# A nanobody against 3-isopropylmalate dehydratase

The target was 3-isopropylmalate dehydratase from Sphingomonas, an enzyme of leucine biosynthesis, though this sequence may be only one domain.

Target: MTPWRPLSARAAVLASPDIDTDKILPARFMKGLERHGLGVHLFADVRTGDPAYALAADRAIIVAGRNFGSGSSREHAVWALTGHGIRCVIAPSFGSIFAGNAASNGLLLATVSDADLATLADHLAAVPDAPVAVDLHAQEIRTGNIMVGFAIDPAVREALIAGLDDIGRTLRHQDAIAAYEAAH

The site combined a largely hydrophobic helical face, a nearby loop and the N-terminal tail. Structures and binding outcomes alike were computed, with nothing measured.

Starting nanobody: QVQLVESGGGSVQAGGSLRLSCAASGSFNHVLILGWFRQAPGKEREGVAALLKFTGETYYADSVKGRFTVSLDNAKNTVYLQMNSLKPEDTALYYCAAYALFREGGSGYKLKKYWGQGTQVTVSA

The predicted pose of the binder on its target:
């Protein structure tokens, strides 16, 4: 069994603005209670007319234009993305309701500037198979010689910091006490 | 809700190895952080290792760094703790923990912490 590795994956570039939840998952697929199996319907209506939307299975990252995930409040669009194997979307902005659903369903949303998005998109157009590394601790995206910073939802960031502090705080105190007692 | 079940504990001689498993069920998609804690008799519970589920980034206590490895089999929703070069001071009850993020009305979030039942590790001199 291979251990879980840090997020480094190939990306799909969908640089159009305003990719809404109906484009992500057509409403006709939103009737079920099951979150499983929606990934096969990812971008179902648009991918027949535009091959960029027919994402290969090894594309775990989307690089998208502004306002990704605009539209309705249903979680099904997030489930379609994660069900297809998408783990991260990089964009200048996200629909607010989509962003709320993403964080609580295992989809990382990384906000970059418009200029940095253009830089990433241009690189990936030239080198489509380039690995893209997403470092959540450093809040950096790296591909080739490019490094750009990203932001996440402040509330999600504070939750991550709180959980990491809870784990880490108790260890340092115990080790310090043990080291002091051994020396004295 | 998230349920965690540890296994793989036992008795081993110093210098030996053990592999702990933690099977997760329920709302696993909501989990942001997976971790291992331990509690020795008469001591406070302490964090041992953590893994960020989004990116796979890992963190370790200084006392176990280089000897312990946390990993995740995402297909099986199972987190592992590989413990090598075990010492008597590693003797403790080991707990799996999950930090899951849930939406809380409007724009808020709540981070909930879930524990397993614990599995005993005993390292003989």
């Amino acid at each position: 069994m291979t251990p879980w590795r840090p997020l480094s994956a190939r990306a799909a570039v969908l640089a159009s603005p305003d990719i809404d939840t109906d484009k992500i998952l057509p409403a006709r697929f939103m009737k079920g209670l099951e979150r499983h199996g929606l990934g096969v319907h990812l971008f179902a209506d648009v991918r027949t007319g535009d091959p960029a939307y027919a994402l290969a299975a090894d594309r775990a990252i989307i690089v998208a234009g502004r306002n990704f995930g605009s539209g309705s409040s249903r979680e099904h669009a997030v489930w379609a993305l994660t069900g297809h194997g998408i783990r991260c979307v990089i964009a200048p902005s996200f629909g607010s309701i989509f962003a709320g659903n993403a964080a609580s369903n295992g989809l990382l949303l990384a906000t970059v500037s418009d200029a940095d998005l253009a830089t990433l998109a241009d690189h990936l157009a030239a080198v489509p198979d380039a690995p893209v590394a997403v470092d959540l601790h450093a809040q950096e995206i790296r591909t080739g010689n490019i490094m750009v910073g990203f932001a996440i939802d402040p509330a999600v960031r504070e939750a991550l910091i709180a959980g990491l502090d809870d784990i880490g705080r108790t260890l340092r105190h115990q080790d310090a006490i043990a080291a002091y007692e051994a020396a004295h | 809700q998230v349920q965690l079940v540890e296994s793989g504990g036992g008795s081993v001689q110093a210098g030996g190895s053990l592999r702990l498993s933690c099977a997760a069920s329920g709302s696993f998609n909501h989990v942001l952080i997976l971790g291992w804690f331990r509690q020795a008799p008469g001591k406070e519970r302490e964090g041992v290792a953590a893994l960020l589920k989004f990116t796979g980034e890992t963190y370790y206590a200084d006392s176990v760094k280089g000897r312990f490895t946390v990993s995740l089999d995402n297909a099986k929703n199972t987190v592992y703790l590989q413990m090598n070069s075990l010492k008597p001071e590693d003797t403790a009850l080991y707990y799996c923990a999950a930090y899951a993020l849930f939406r809380e009305g409007g724009s808020g979030y709540k981070l909930k912490k879930y524990w397993g039942q614990g599995t005993q590790v005993t390292v003989s001199a």

Residues are numbered sequentially along each chain, without an antibody numbering scheme. Every change was made in the nanobody, on the current lead.

## CDR1 and CDR2

The first mutant, L32H, replaced a leucine resting against target Leu160. Bottom line on L32H: poorer predicted binding. Histidine kept that contact and hydrogen-bonded to the target's Ala103 backbone, but a polar ring was probably a poorer neighbor for Leu160.

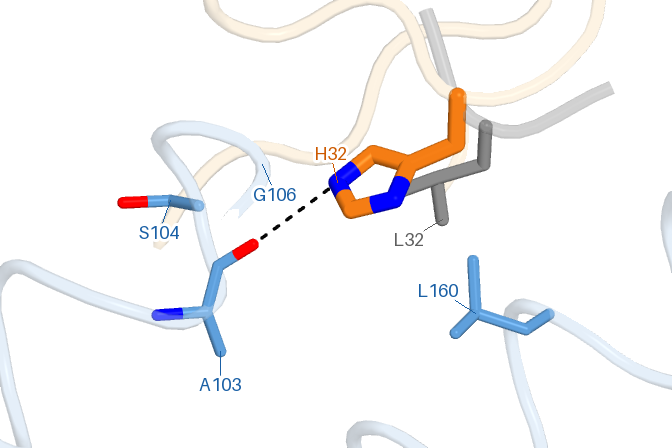
L32H beside target Ala103 and Leu160, with the old side chain gray, the new one orange and target residues blue. Dashes in these pictures mark polar contacts in a single prediction; only those that persist from model to model count as bonds in the text.

K53M changed a lysine that only grazed target Trp4. The mutant's affinity was estimated to be higher than the current lead's, so Met53 stayed. Its backbone hydrogen-bonded to Trp4, and nanobody Leu101 gained contact with target Ala103. Methionine may have helped by reseating the loop, since the new bond did not involve its side chain.

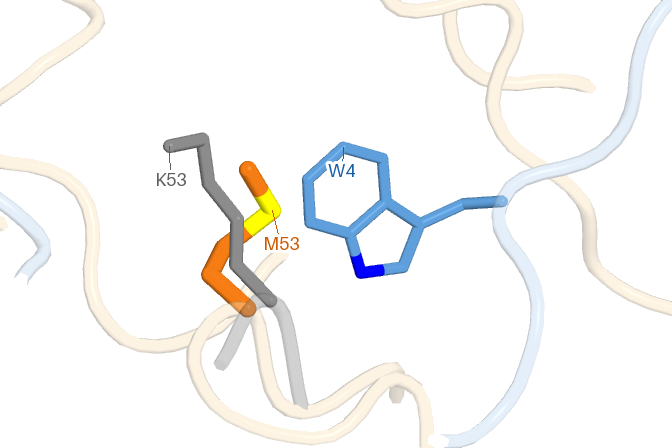
K53M beside target Trp4.

## CDR3 and its partner loops

R103K altered an arginine that lay against target Gly100 and hydrogen-bonded to its backbone. Once R103K was in the sequence, predicted affinity was lower. Lysine still touched Gly100 but bonded to target Asn101 instead, and framework contacts with the target's tail disappeared. Charge alone apparently could not replace arginine's broad, hydrogen-bonding tip.

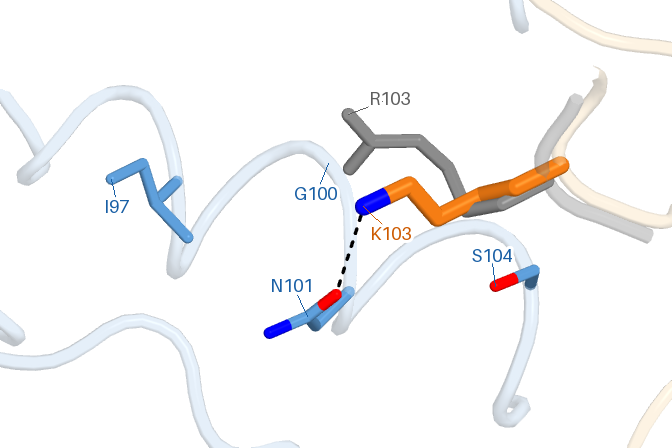
R103K near target Gly100 and Asn101.

The next mutant paired Y59V with R103V, at that same arginine. Tyr59 had hydrogen-bonded to target His137 and touched Leu164. The pair appeared highly detrimental to modelled binding. The nanobody shifted, Val59 met target Met1 and Trp4, and Val103 found no stable partner. Valine's side chain cannot hydrogen-bond, a plausible cost at either position.

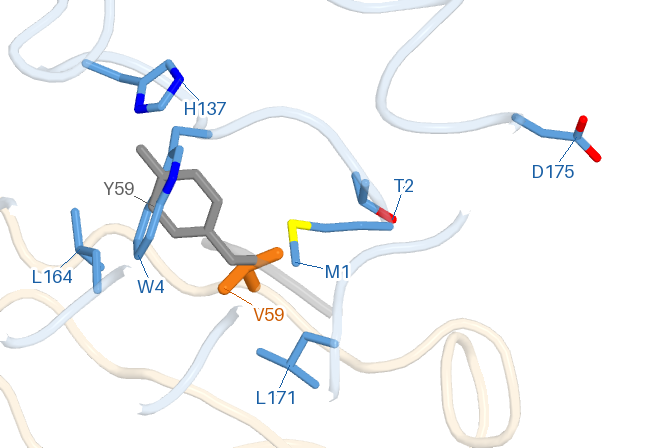
Y59V with target Met1, Trp4, His137 and Leu164.

L32M and Y99F changed the leucine on target Leu160 and a tyrosine that lay along target Gly163, Asp166 and Ile167, hydrogen-bonding to the aspartate. Judged against the current lead, this mutant's predicted hold was much looser. Met32 added contact with target Gly106, while Phe99 kept the packing but lost the bond. Nanobody Tyr59 also lost its bond to target His137. The missing hydroxyl at 99 was a likely culprit, though neither change was tested alone.

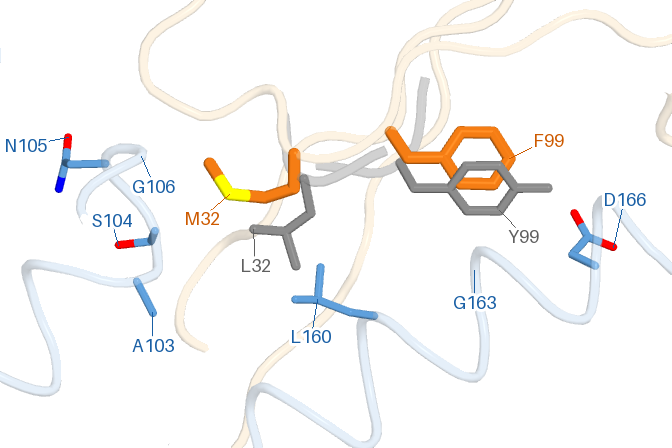
Y99F and L32M near target Gly106, Leu160 and Asp166.

## The CDR2 tip and the helical face

H30Y and F54L came together. His30 had hydrogen-bonded to the target's Ser104 backbone, and Phe54 had nestled among target Ala103, Gly106, Leu107, Leu108 and Leu136. In silico, affinity declined relative to the current lead. Tyr30 touched Ser104 without bonding, and Leu54 no longer reached Ala103 or Leu107. Either the lost bond or the thinner packing could have been responsible.

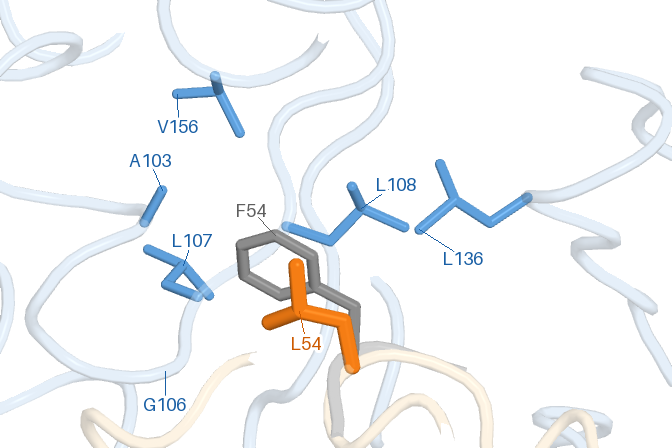
F54L among target Ala103, Leu107, Leu108 and Leu136.

L51F and G56Y enlarged a leucine touching target Trp4 and a glycine skimming the target's tail and Arg87. The bottom line was poorer predicted binding. Tyr56 reached Arg87, but Phe51 had no lasting contact, and the nanobody moved, breaking backbone hydrogen bonds to target Leu7, Gly106 and Leu136. The added bulk probably did not fit the original arrangement.

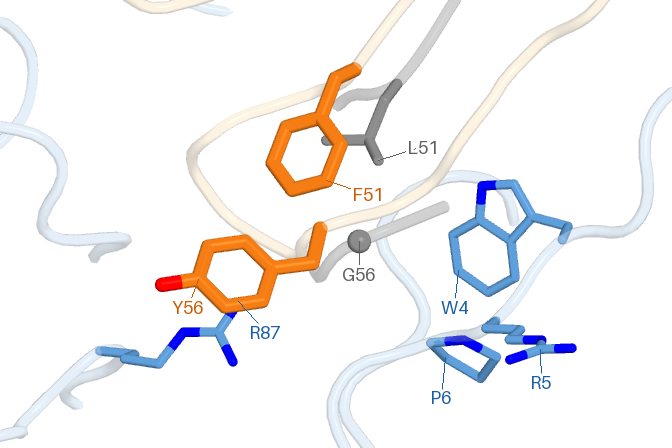
G56Y and L51F near target Trp4 and Arg87.

Y109V shortened a CDR3 tyrosine that hydrogen-bonded to the target's Gly100 backbone and covered Ala103, Ala155 and Val156. Affinity was estimated to be far below the current lead's. Valine retained only Ala155, and backbone bonds from CDR1 and CDR2 were lost too. Tyrosine's length and hydroxyl seemed to let it bridge neighboring target helices.

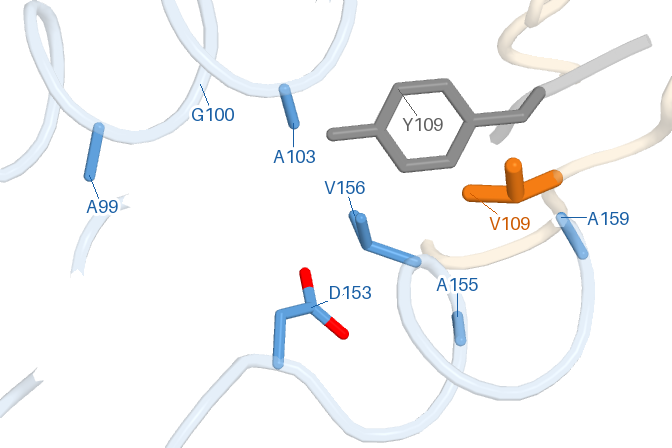
Y109V with target Gly100, Ala103, Ala155 and Val156.

F54Y and F102T changed the ring beside target Leu107 and Leu108, and another that merely brushed target Ser104. With both in the sequence, predicted affinity was much lower. Tyr54 moved toward target Val156 and Leu160, losing its backbone bond to Arg87 as the nanobody shifted, while Thr102 made no consistent contact. A hydroxyl may have been unwelcome among the leucines, or Phe102 may have supported CDR3.

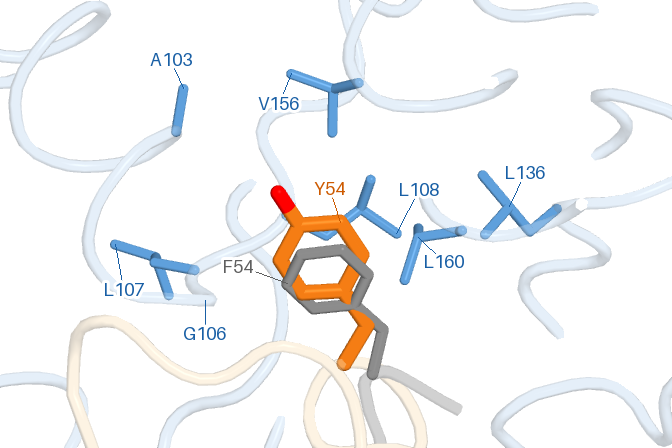
F54Y among target Leu107, Leu108, Val156 and Leu160.

## Around target Leu108 and Leu160

L32Y and L52V replaced leucines touching target Leu160 and Leu136, respectively. The pair appeared beneficial to predicted binding, and both were carried forward. Tyr32 hydrogen-bonded to the target's Ala103 backbone and spread across Ala103, Gly106, Leu108 and Leu160. The nanobody resettled, with Val52 against target Trp4 and Leu164. Tyrosine plausibly offered histidine's bond with broader packing, though valine may have shared the credit.

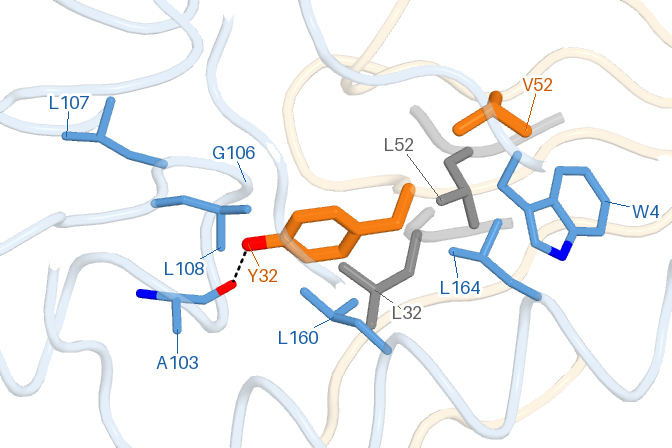
L32Y and L52V with target Trp4, Ala103, Leu108, Leu160 and Leu164.

F54V shrank the ring, which now sat against target Leu7, Arg87 and Leu108. Compared with the current lead, the modelled hold was far looser. Valine reached only Leu108, and nanobody Tyr32 lost some packing as well. Hydrophobicity without sufficient size seemed inadequate here.

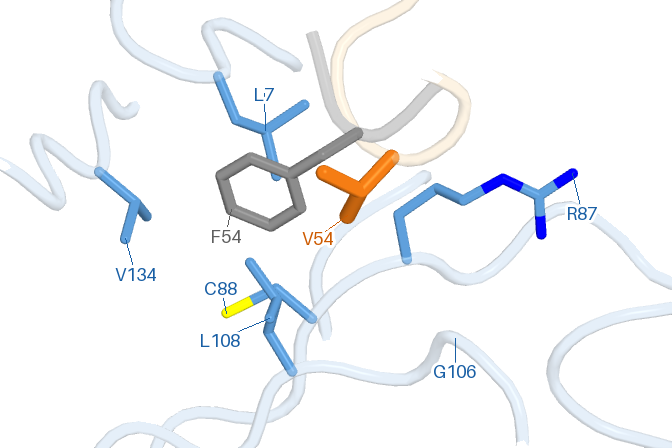
F54V near target Leu7, Arg87 and Leu108.

N29Q and Y32K changed an asparagine touching target Thr82 and the tyrosine spanning target Ala103 to Leu160. Computed affinity declined sharply. Gln29 moved to target Arg35 and Asn105. Lys32 kept the Ala103 bond but packed only against Leu160. As with histidine, that bond was apparently not enough, although the glutamine could also have hurt.

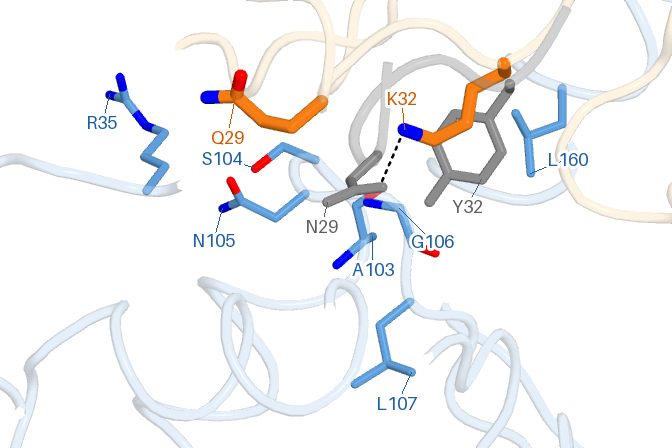
Y32K and N29Q with target Arg35, Ala103, Asn105 and Leu160.

## The target's tail and the CDR1 edge

Y59Q replaced a tyrosine that by now touched target Trp4 and hydrogen-bonded to the Arg5 backbone. Bottom line on Y59Q: improved predicted binding, making this mutant the current lead. Glutamine lay against target Thr2 and Trp4 and bonded to the Pro3 backbone, while nanobody Glu57 took over the Arg5 bond. A slimmer polar side chain probably let both residues engage the tail's exposed backbone.

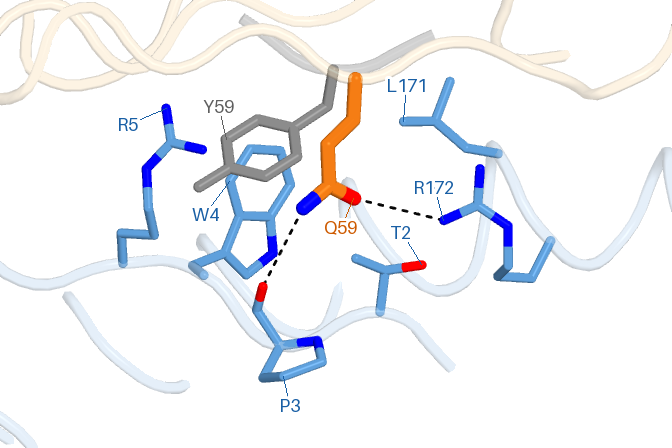
Y59Q beside target Thr2, Pro3, Trp4 and Arg5.

Y32A removed the ring, then touching target Gly106, Leu108 and Leu160, from a residue hydrogen-bonded to the Ala103 and Leu107 backbones. Estimated affinity was far lower than the current lead's. Alanine scarcely reached Leu160, and the nanobody shifted. This single change suggested that Tyr32 anchored the arrangement.

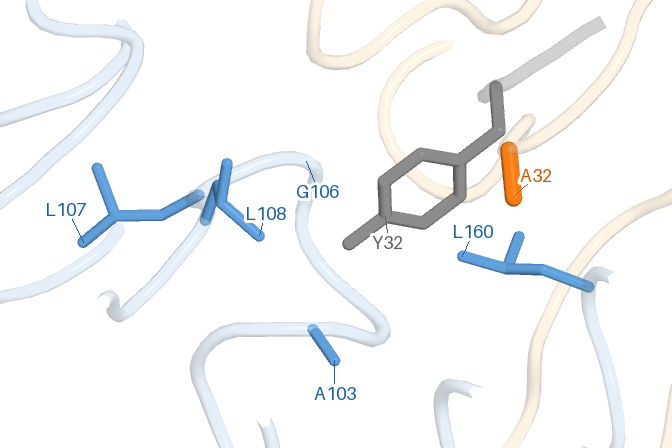
Y32A with target Ala103, Leu107, Leu108 and Leu160.

G26S and H30D changed a glycine at the fringe of target His36 and a histidine touching target Asn105. With both in place, predicted affinity was essentially unchanged, and neither was kept. Ser26 remained peripheral, while Asp30 kept the Asn105 contact and formed a salt bridge with target Arg35. Water competes for exposed charges, which may explain why the bridge brought no clear gain.

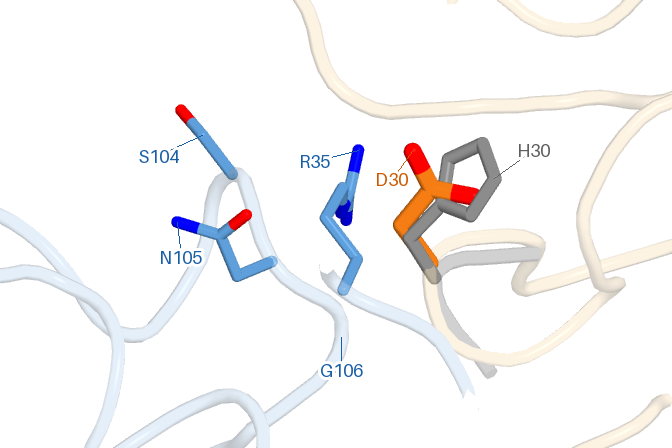
H30D near target Arg35 and Asn105.

## What this target wants

The best design carried L32Y, L52V, K53M and Y59Q. It was predicted to bind far better than the starting nanobody, with a confidently modelled interface.

Final nanobody: QVQLVESGGGSVQAGGSLRLSCAASGSFNHVYILGWFRQAPGKEREGVAALVMFTGETQYADSVKGRFTVSLDNAKNTVYLQMNSLKPEDTALYYCAAYALFREGGSGYKLKKYWGQGTQVTVSA

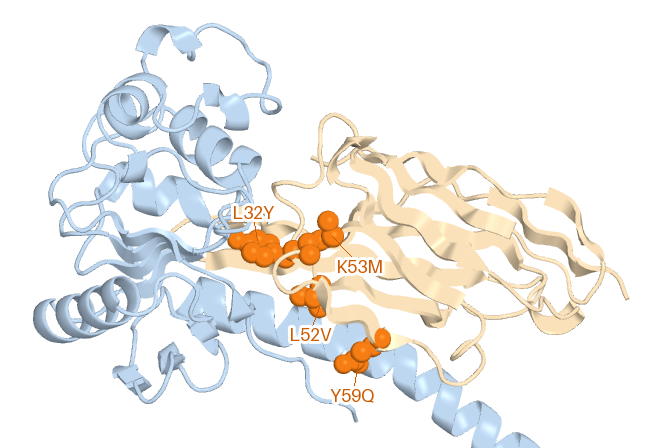
The final complex, with the target pale blue, the nanobody pale orange and side chains that differ from the start as orange spheres.

The predictions favored large aromatics at the nanobody's main anchors: Tyr32 between target Leu108 and Leu160, Phe54 against target Arg87 and Leu108, and Tyr109 across target Ala103, Ala155 and Val156. Shrinking any of them alone carried a large predicted cost.

Among polar contacts, they favored Gln59 along the target's tail and arginine over lysine at 103, facing target Gly100. Met53 was preferred to lysine, while the support for Val52 and for Tyr99's bond to target Asp166 came from paired changes. Nanobody Ile33, Phe37 and Leu111 covered the helical face and Lys113 paired with target Asp166, though none was varied.

The predictions argued against small or charged residues at 32 and, less firmly, against extra bulk at 51 and 56 together or a hydroxyl at 54. Added hydrogen bonds and salt bridges did not reliably help, and the favored residues generally combined polar contacts with close packing.